The target was a phage tail assembly protein from Zoogloea.

Target sequence: MTATTNTTAGKAGSLTTVELDHPITRGETEIRSVQIRKPKAGDLRGVSLSDLFDMKADTVMAVLPRVSTPTLAPHEINQLEVADLFKFSVRLVAVLLPAEAQQEVTQLGLN

Starting binder sequence: MIDLDILESILHFVKVIVELAPDFDKDDVKILIAIARFLDRQKNKAKKTPNDKEYKKLRKVKKELDKLLRRLRRLLKRLEEEEESQ

Predicted complex (target, then binder):
């Protein structure tokens, strides 16, 4: 195991973790993975769910600071490669879907 | 049961992602497959008594989902083969 910045206590599920293709440099550290939590209603204030499901970049970029760990700064988000932004988008959609959808993700993760 | 408009929005999102984001890893692809399988199940629940407009929409969605799932499974197989080659 080569843990650099992540905890080794229990593995974060792939549903909530984005492994960045292009790590973000922050002083002496490098952010290589970012965890996304399930948004609460306040995290979606001012956000259209249809815009989010349509993959509107402005919408995804507005939600990310509210739900990411570590919290991403606006300039860091503006510099994301498009492939990394899409990885965030996929996780956001998956965690926003009803419990039936999350059961499908869990079943695939268990296999 | 999700609304048909939301189902179409999510389907469109997944189609765009698959076409534009070539650098996905296996975990990304598995999540996309799970989303597509969920949409396929929701589509089947909506088929019981659709009107003509809904029926045409559901047939288009099924065709799109079948193509998408085939492509995603192929991508996952390729990623698994690449990992085995290393």
């Amino acid at each position: 195991m080569t843990a650099t910045t992540n905890t080794t206590a229990g593995k974060a599920g792939s549903l909530t973790t984005v492994e960045l293709d292009h790590p973000i440099t922050r002083g002496e550290t490098e952010i290589r993975s970012v965890q996304i939590r399930k948004p609460k209603a306040g995290d979606l204030r001012g956000v259209s769910l249809s815009d989010l499901f349509d993959m509107k970049a402005d919408t995804v970029m507005a939600v990310l600071p509210r739900v990411s760990t570590p919290t991403l700064a606006p300039h860091e988000i503006n510099q994301l490669e498009v492939a990394d932004l899409f990885k965030f988008s996929v996780r956001l959609v998956a965690v926003l879907l009803p419990a039936e959808a999350q059961q499908e993700v869990t079943q695939l993760g268990l296999n | 049961m999700i609304d048909l408009d939301i189902l179409e929005s999510i389907l469109h999102f997944v189609k765009v992602i698959v076409e534009l984001a070539p650098d996905f890893d296996k975990d990304d692809v598995k999540i996309l497959i799970a989303i597509a399988r969920f949409l396929d199940r929701q589509k089947n629940k909506a088929k019981k008594t659709p009107n003509d407009k809904e029926y045409k929409k559901l047939r288009k969605v099924k065709k799109e989902l079948d193509k998408l799932l085939r492509r995603l499974r192929r991508l996952l197989k390729r990623l698994e083969e690449e990992e085995e080659s290393q």

All structures and outcomes here were computed rather than measured, and real binding may differ.

The first variant combined I17F and F24V and was predicted to bind more weakly than the starting design, which remained the parent sequence. In the binder's first helix, I17 had touched target M55, F86 and V90, and phenylalanine kept only the latter two. In the following loop, F24 had rested against target F86, K87 and V90, whereas valine made no lasting contact. Losing that aromatic cover was a plausible cost, although crowding at position 17 may have contributed.

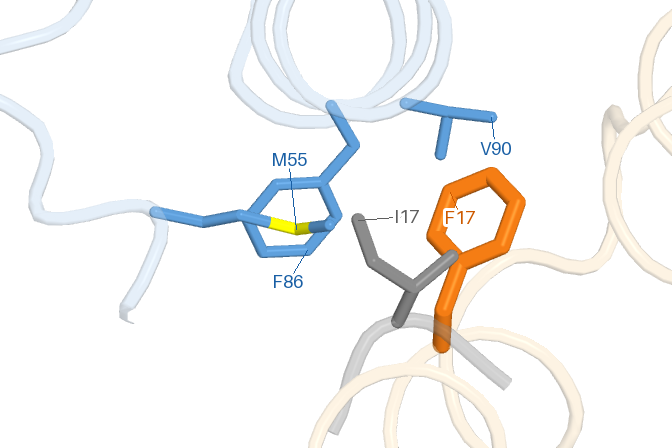
Binder substitution I17F is shown with the old side chain in gray, the new one in orange, and target M55, F86 and V90 in blue. In every panel, a dashed line is a polar contact in that particular model; the text counts only contacts that most of the models share.

Pairing L20R with D23P, both in the first helix, also weakened predicted binding. Arginine retained the leucine's contact with target F86, while proline removed a negative charge near target D21 and touched target A83. However, binder V16, I17 and A21 lost contact with target M55, V90 and F86, respectively. This loosening of the helix may have outweighed any relief from charge repulsion.

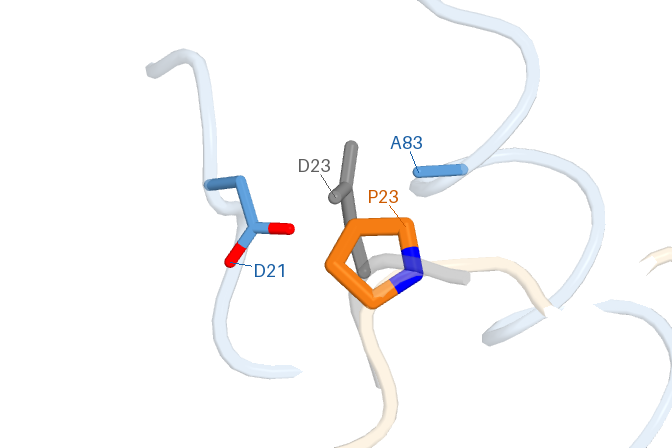
Binder substitution D23P is shown with target D21 and A83.

With A21W and I31M, the binder was predicted to bind about as tightly as the parent sequence, and neither substitution was kept. Tryptophan extended the alanine's contact with target F86 to target K87. In the second helix, methionine stayed against target V90 but exchanged target L15 and R91 for A94, V105 and L110. Binder I10 and F13 meanwhile lost target F53, so gains and losses may have cancelled.

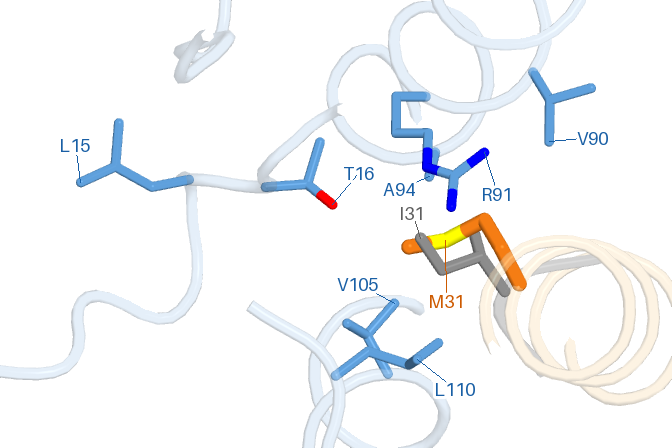
Binder substitution I31M is shown among target L15, V90, R91, A94, V105 and L110.

The variant carrying F24R and A34I was predicted to bind more weakly. Like valine before it, arginine failed to replace the phenylalanine's contacts with target F86, K87 and V90. Isoleucine, in the second helix, met target V105 and L108 where alanine had met E104 and V105. Binder F13 also came away from target F53, V90 and V93. The results suggested that the ring at position 24 helped seat the binder, though it was never changed alone.

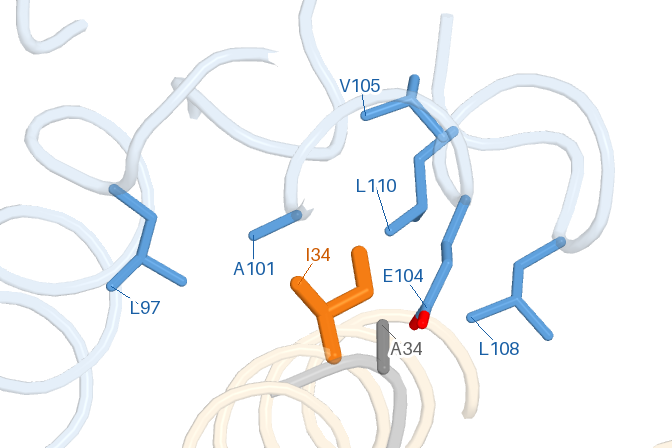
Binder substitution A34I is shown near target E104, V105 and L108.

S9L and F38W together gave a binder predicted to bind more tightly, and it became the parent sequence. In the first helix, serine had only grazed target F53 and D54, whereas leucine settled against the F53 ring, a suitable partner for a nonpolar side chain. In the second helix, tryptophan kept target L97 and A101 and traded P98 and E100 for E104. Binder H12 also gained a hydrogen bond to target D54. Either substitution, or both, could have supplied the benefit.

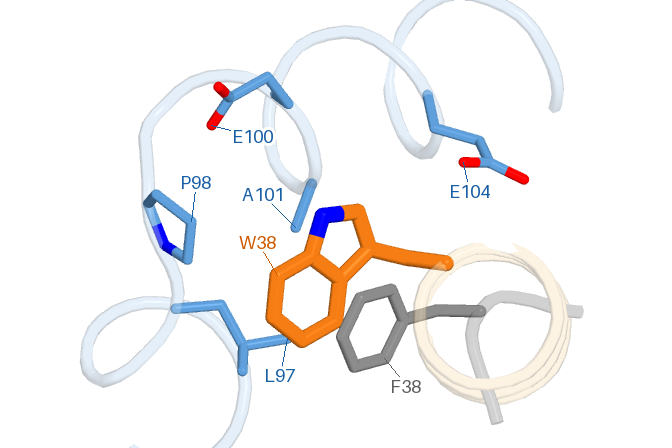
Binder substitution F38W is shown with target L97, P98, E100, A101 and E104.

Much weaker binding was predicted for A21R with R41P. Binder A21 had touched target F86, and binder R41 had formed a salt bridge with target E104. The variant could not be placed reliably on the target, so its contacts were unknown. Proline, which lacks a backbone hydrogen bond donor, probably disturbed the second helix, and a charge beside target F86 may have added to the damage.

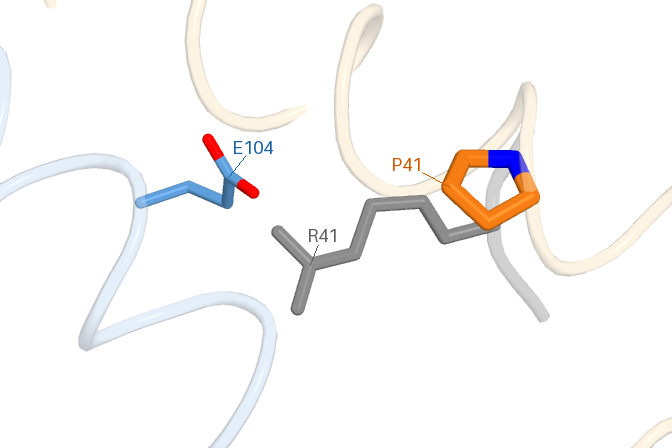
Binder substitution R41P is shown with target E104.

The adjacent substitutions A21I and P22F likewise left the binder predicted to bind far more weakly. Near the end of its first helix, A21 had met target F86, and P22 had lain against target V82, A83 and F86. No dependable arrangement of the complex emerged afterwards. Since tryptophan had been tolerated at position 21, bulk there seemed a less likely cause than isoleucine's branched shape or the loss of proline's backbone constraint.

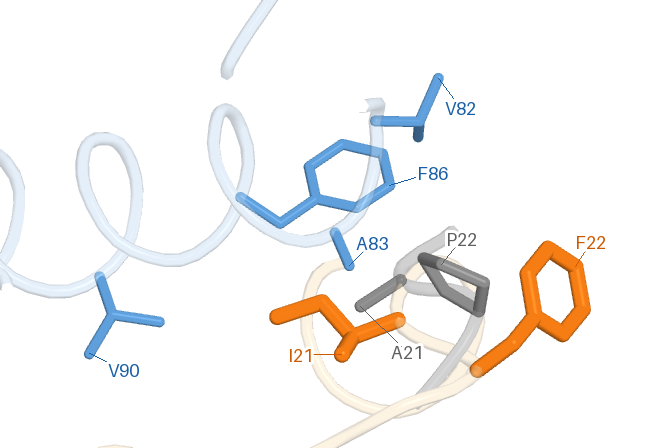
Binder substitutions P22F and A21I are shown with target V82, A83, F86 and V90.

A variant with I17A and A34G was predicted to bind more tightly and replaced the parent sequence. Position 17 moved from target S89 and V90 to M55. Position 34, previously against target V105 and L108, now only brushed that surface. Binder F13 and F24 gained contact with target V90, and binder L20 with target M55, while binder A21 and P22 left target F86. Smaller side chains may have let their neighbours settle closer, consistent with the weaker predictions for variants containing I17F or A34I.

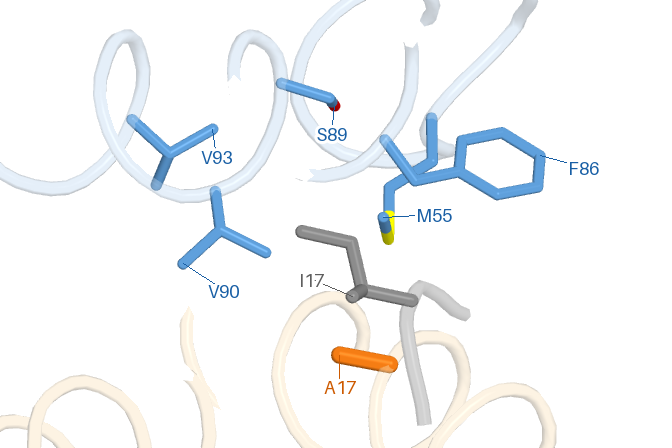
Binder substitution I17A is shown among target M55, F86, S89, V90 and V93.

Combining I31R with R41K sharply weakened predicted binding, and no trustworthy bound structure was obtained. Binder I31 had been surrounded by target L15, V90, R91, V105 and L110, so arginine would have brought a positive charge into a largely nonpolar site beside another arginine. That seemed the likelier cause, because lysine at position 41 could in principle have preserved the salt bridge to target E104, but the two effects were not separated.

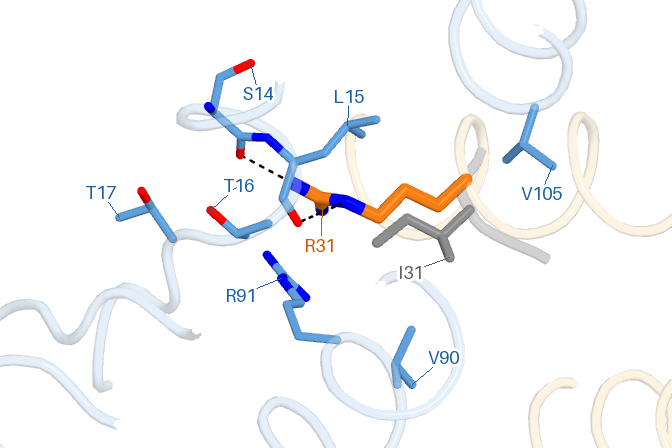
Binder substitution I31R is shown near target L15, V90, R91 and V105.

The F13H and D27F variant was predicted to bind more weakly than the parent sequence. Histidine kept target F53, M55 and V93 and formed a hydrogen bond to the F53 backbone, but lost target V90. Early in the second helix, D27F gave up hydrogen bonds to target N111, kept target L110, and spread across target A12, G13, S14 and R91. The added contacts apparently did not repay the lost hydrogen bonds, the placement of a polar ring in a hydrophobic patch, or both.

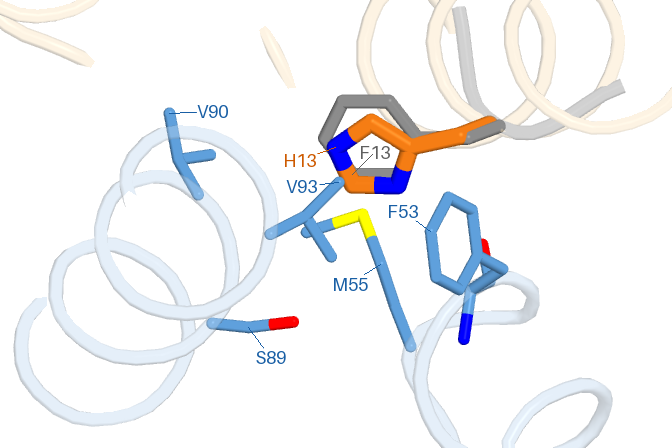
Binder substitution F13H is shown with target F53, M55, S89, V90 and V93.

Predicted binding also fell with I10A and W38V. Binder I10 had spanned target F53 and L97, while alanine scarcely reached F53. Valine retained the tryptophan's contacts with target A101 and E104 and added V105, but lost P98 and E100. Farther away, binder L20 and F24 released target F86 and V90, respectively. Both substitutions reduced the nonpolar surface available to cover the target, which may explain the decline.

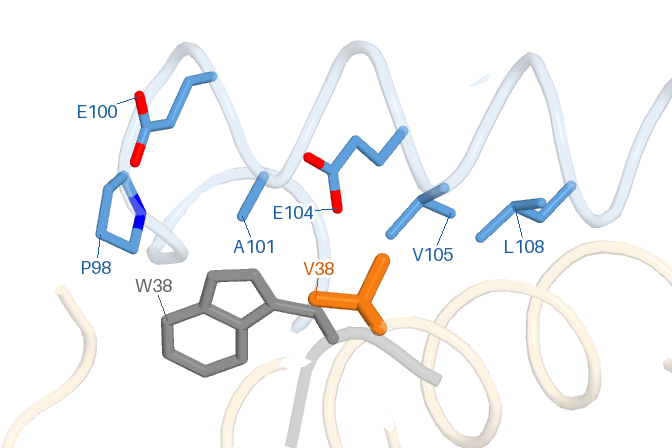
Binder substitution W38V is shown near target P98, E100, A101, E104 and V105.

F13L together with D28E produced a binder predicted to bind much more weakly. Leucine, like histidine, held target F53, M55 and V93 but not V90. Glutamate, in the second helix, preserved the salt bridge to target R91 and added contact with target F86 and K87. Binder L20 lost target M55, and binder F24 lost target V90. These modest shifts did not readily explain so large a drop from two conservative substitutions.

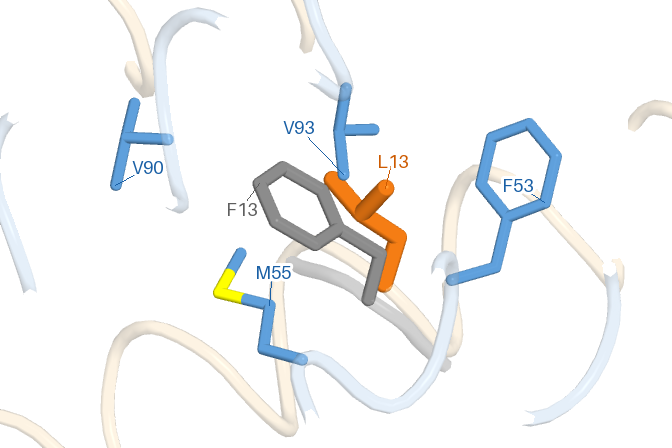
Binder substitution F13L is shown with target F53, M55, V90 and V93.

L9Y and R37Q left predicted binding essentially unchanged, and the parent sequence stood. Tyrosine maintained the leucine's contact with target F53 and added a hydrogen bond to the backbone of target S50. In the second helix, glutamine replaced the salt bridge to target E104 with a hydrogen bond. Each position kept its main partner, which may be why the pair was tolerated.

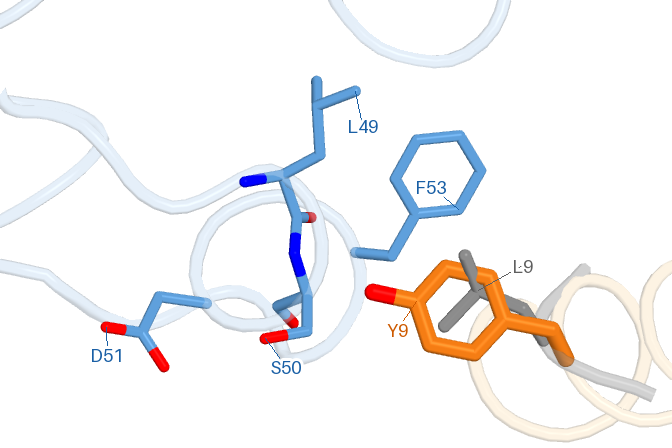
Binder substitution L9Y is shown beside target L49, S50, D51 and F53.

The variant with V16R and I35M was expected to bind about as well as the parent sequence and was not carried forward. Arginine still lay against target M55 and formed a salt bridge with target D54. Methionine added target V93 to the isoleucine's partners, target A94 and L97. These gains may have been offset as binder L20 and F24 lost target F86 and V90, respectively.

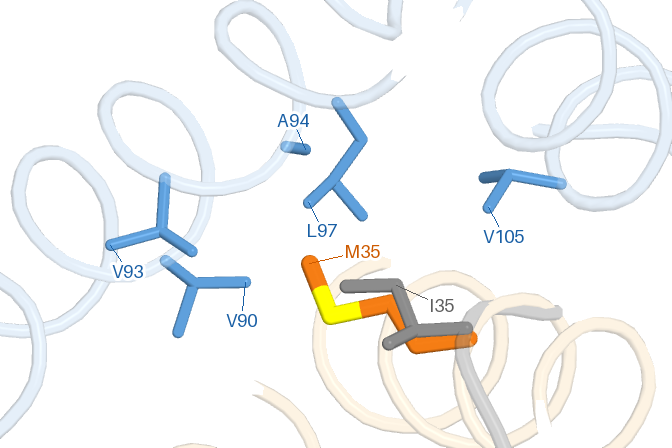
Binder substitution I35M is shown among target V90, V93, A94, L97 and V105.

No appreciable change in binding was predicted for I10L with K26Q, so neither was retained. Leucine touched target F53 and L97 just as isoleucine had. Binder K26 had no stable partner, and glutamine only skimmed target N111. Although contacts shifted elsewhere along the first helix, the result fitted an exchange of similar hydrophobic residues paired with a peripheral change.

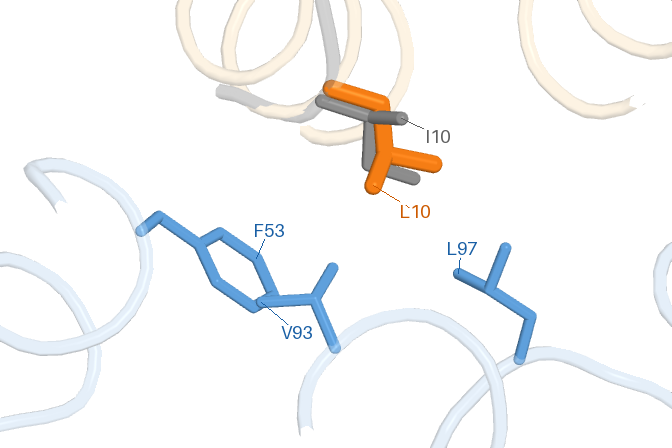
Binder substitution I10L is shown with target F53, V93 and L97.

With D23F and L68Y, the binder was predicted to bind more tightly, and both substitutions entered the parent sequence. Aspartate had touched only target A83, whereas phenylalanine covered target V82, A83 and F86, a nonpolar patch suited to an aromatic ring. Binder F24 also gained target M55 and binder R37 gained target L108, although binder F13 lost target V90. Position 68, in the third helix, made no lasting target contact before or after. The contacts therefore pointed to D23F, without excluding an indirect effect of L68Y.

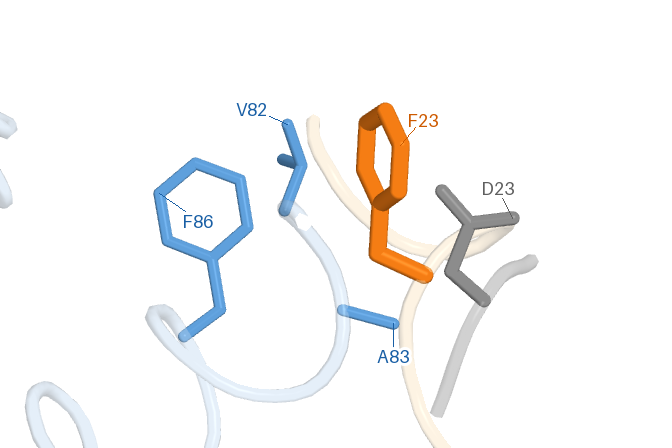
Binder substitution D23F is shown with target V82, A83 and F86.

I6M and R37K made little difference to predicted binding and were not adopted. Neither residue at binder position 6 engaged the target consistently. Lysine kept the arginine's contact with target L108 but lost its salt bridge to target E104. As with R37Q, this suggested that the salt bridge from position 37 was dispensable.

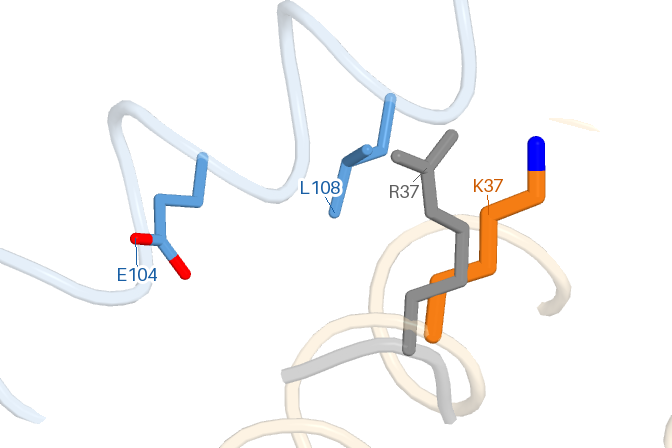
Binder substitution R37K is shown with target E104 and L108.

The best design carried S9L, I17A, D23F, A34G, F38W and L68Y, and was predicted to bind far more tightly than the starting binder.

Final binder sequence: MIDLDILELILHFVKVAVELAPFFDKDDVKILIGIARWLDRQKNKAKKTPNDKEYKKLRKVKKELDKYLRRLRRLLKRLEEEEESQ

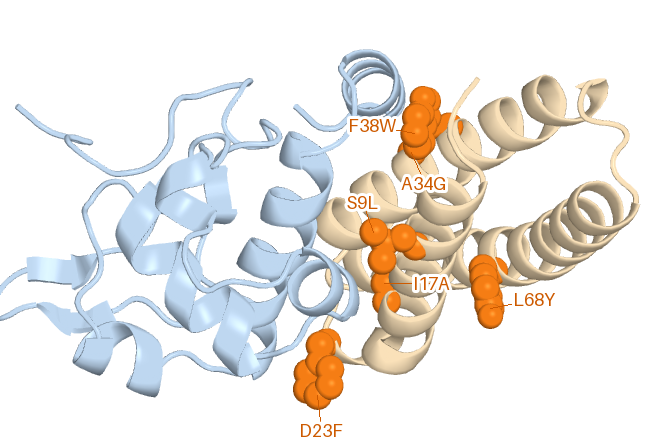
The whole final complex is shown with the target in pale blue, the binder in pale orange, and side chains that differ from the start as orange spheres.

Overall, the predictions favored two helices and their connecting loop presenting a broad hydrophobic face, although paired substitutions left each position's preference an inference. Aromatic residues suited binder position 13 against target F53, M55 and V93, position 23 against target V82, A83 and F86, position 24 against target M55 and V90, and position 38 around target P98 and A101. Sizeable hydrophobic residues suited binder positions 9 and 10 near target F53 and L97, position 20 near target M55 and F86, and positions 31 and 35 near target V90 and A94. Small residues were favored at binder positions 17 and 34. Around this face, binder H12 hydrogen bonded to target D54, binder D28 paired with target K87 and R91, and binder R41 with target E104.

The predictions disfavored variants that placed arginine at binder positions 20, 21, 24 or 31, replaced F13 or F24, enlarged positions 17 or 34, or trimmed positions 10 and 38 together. Variants altering binder P22, D28 or R41 also fared badly, and additional polar contacts brought no evident predicted gain in the variants that placed them at positions 9 or 16.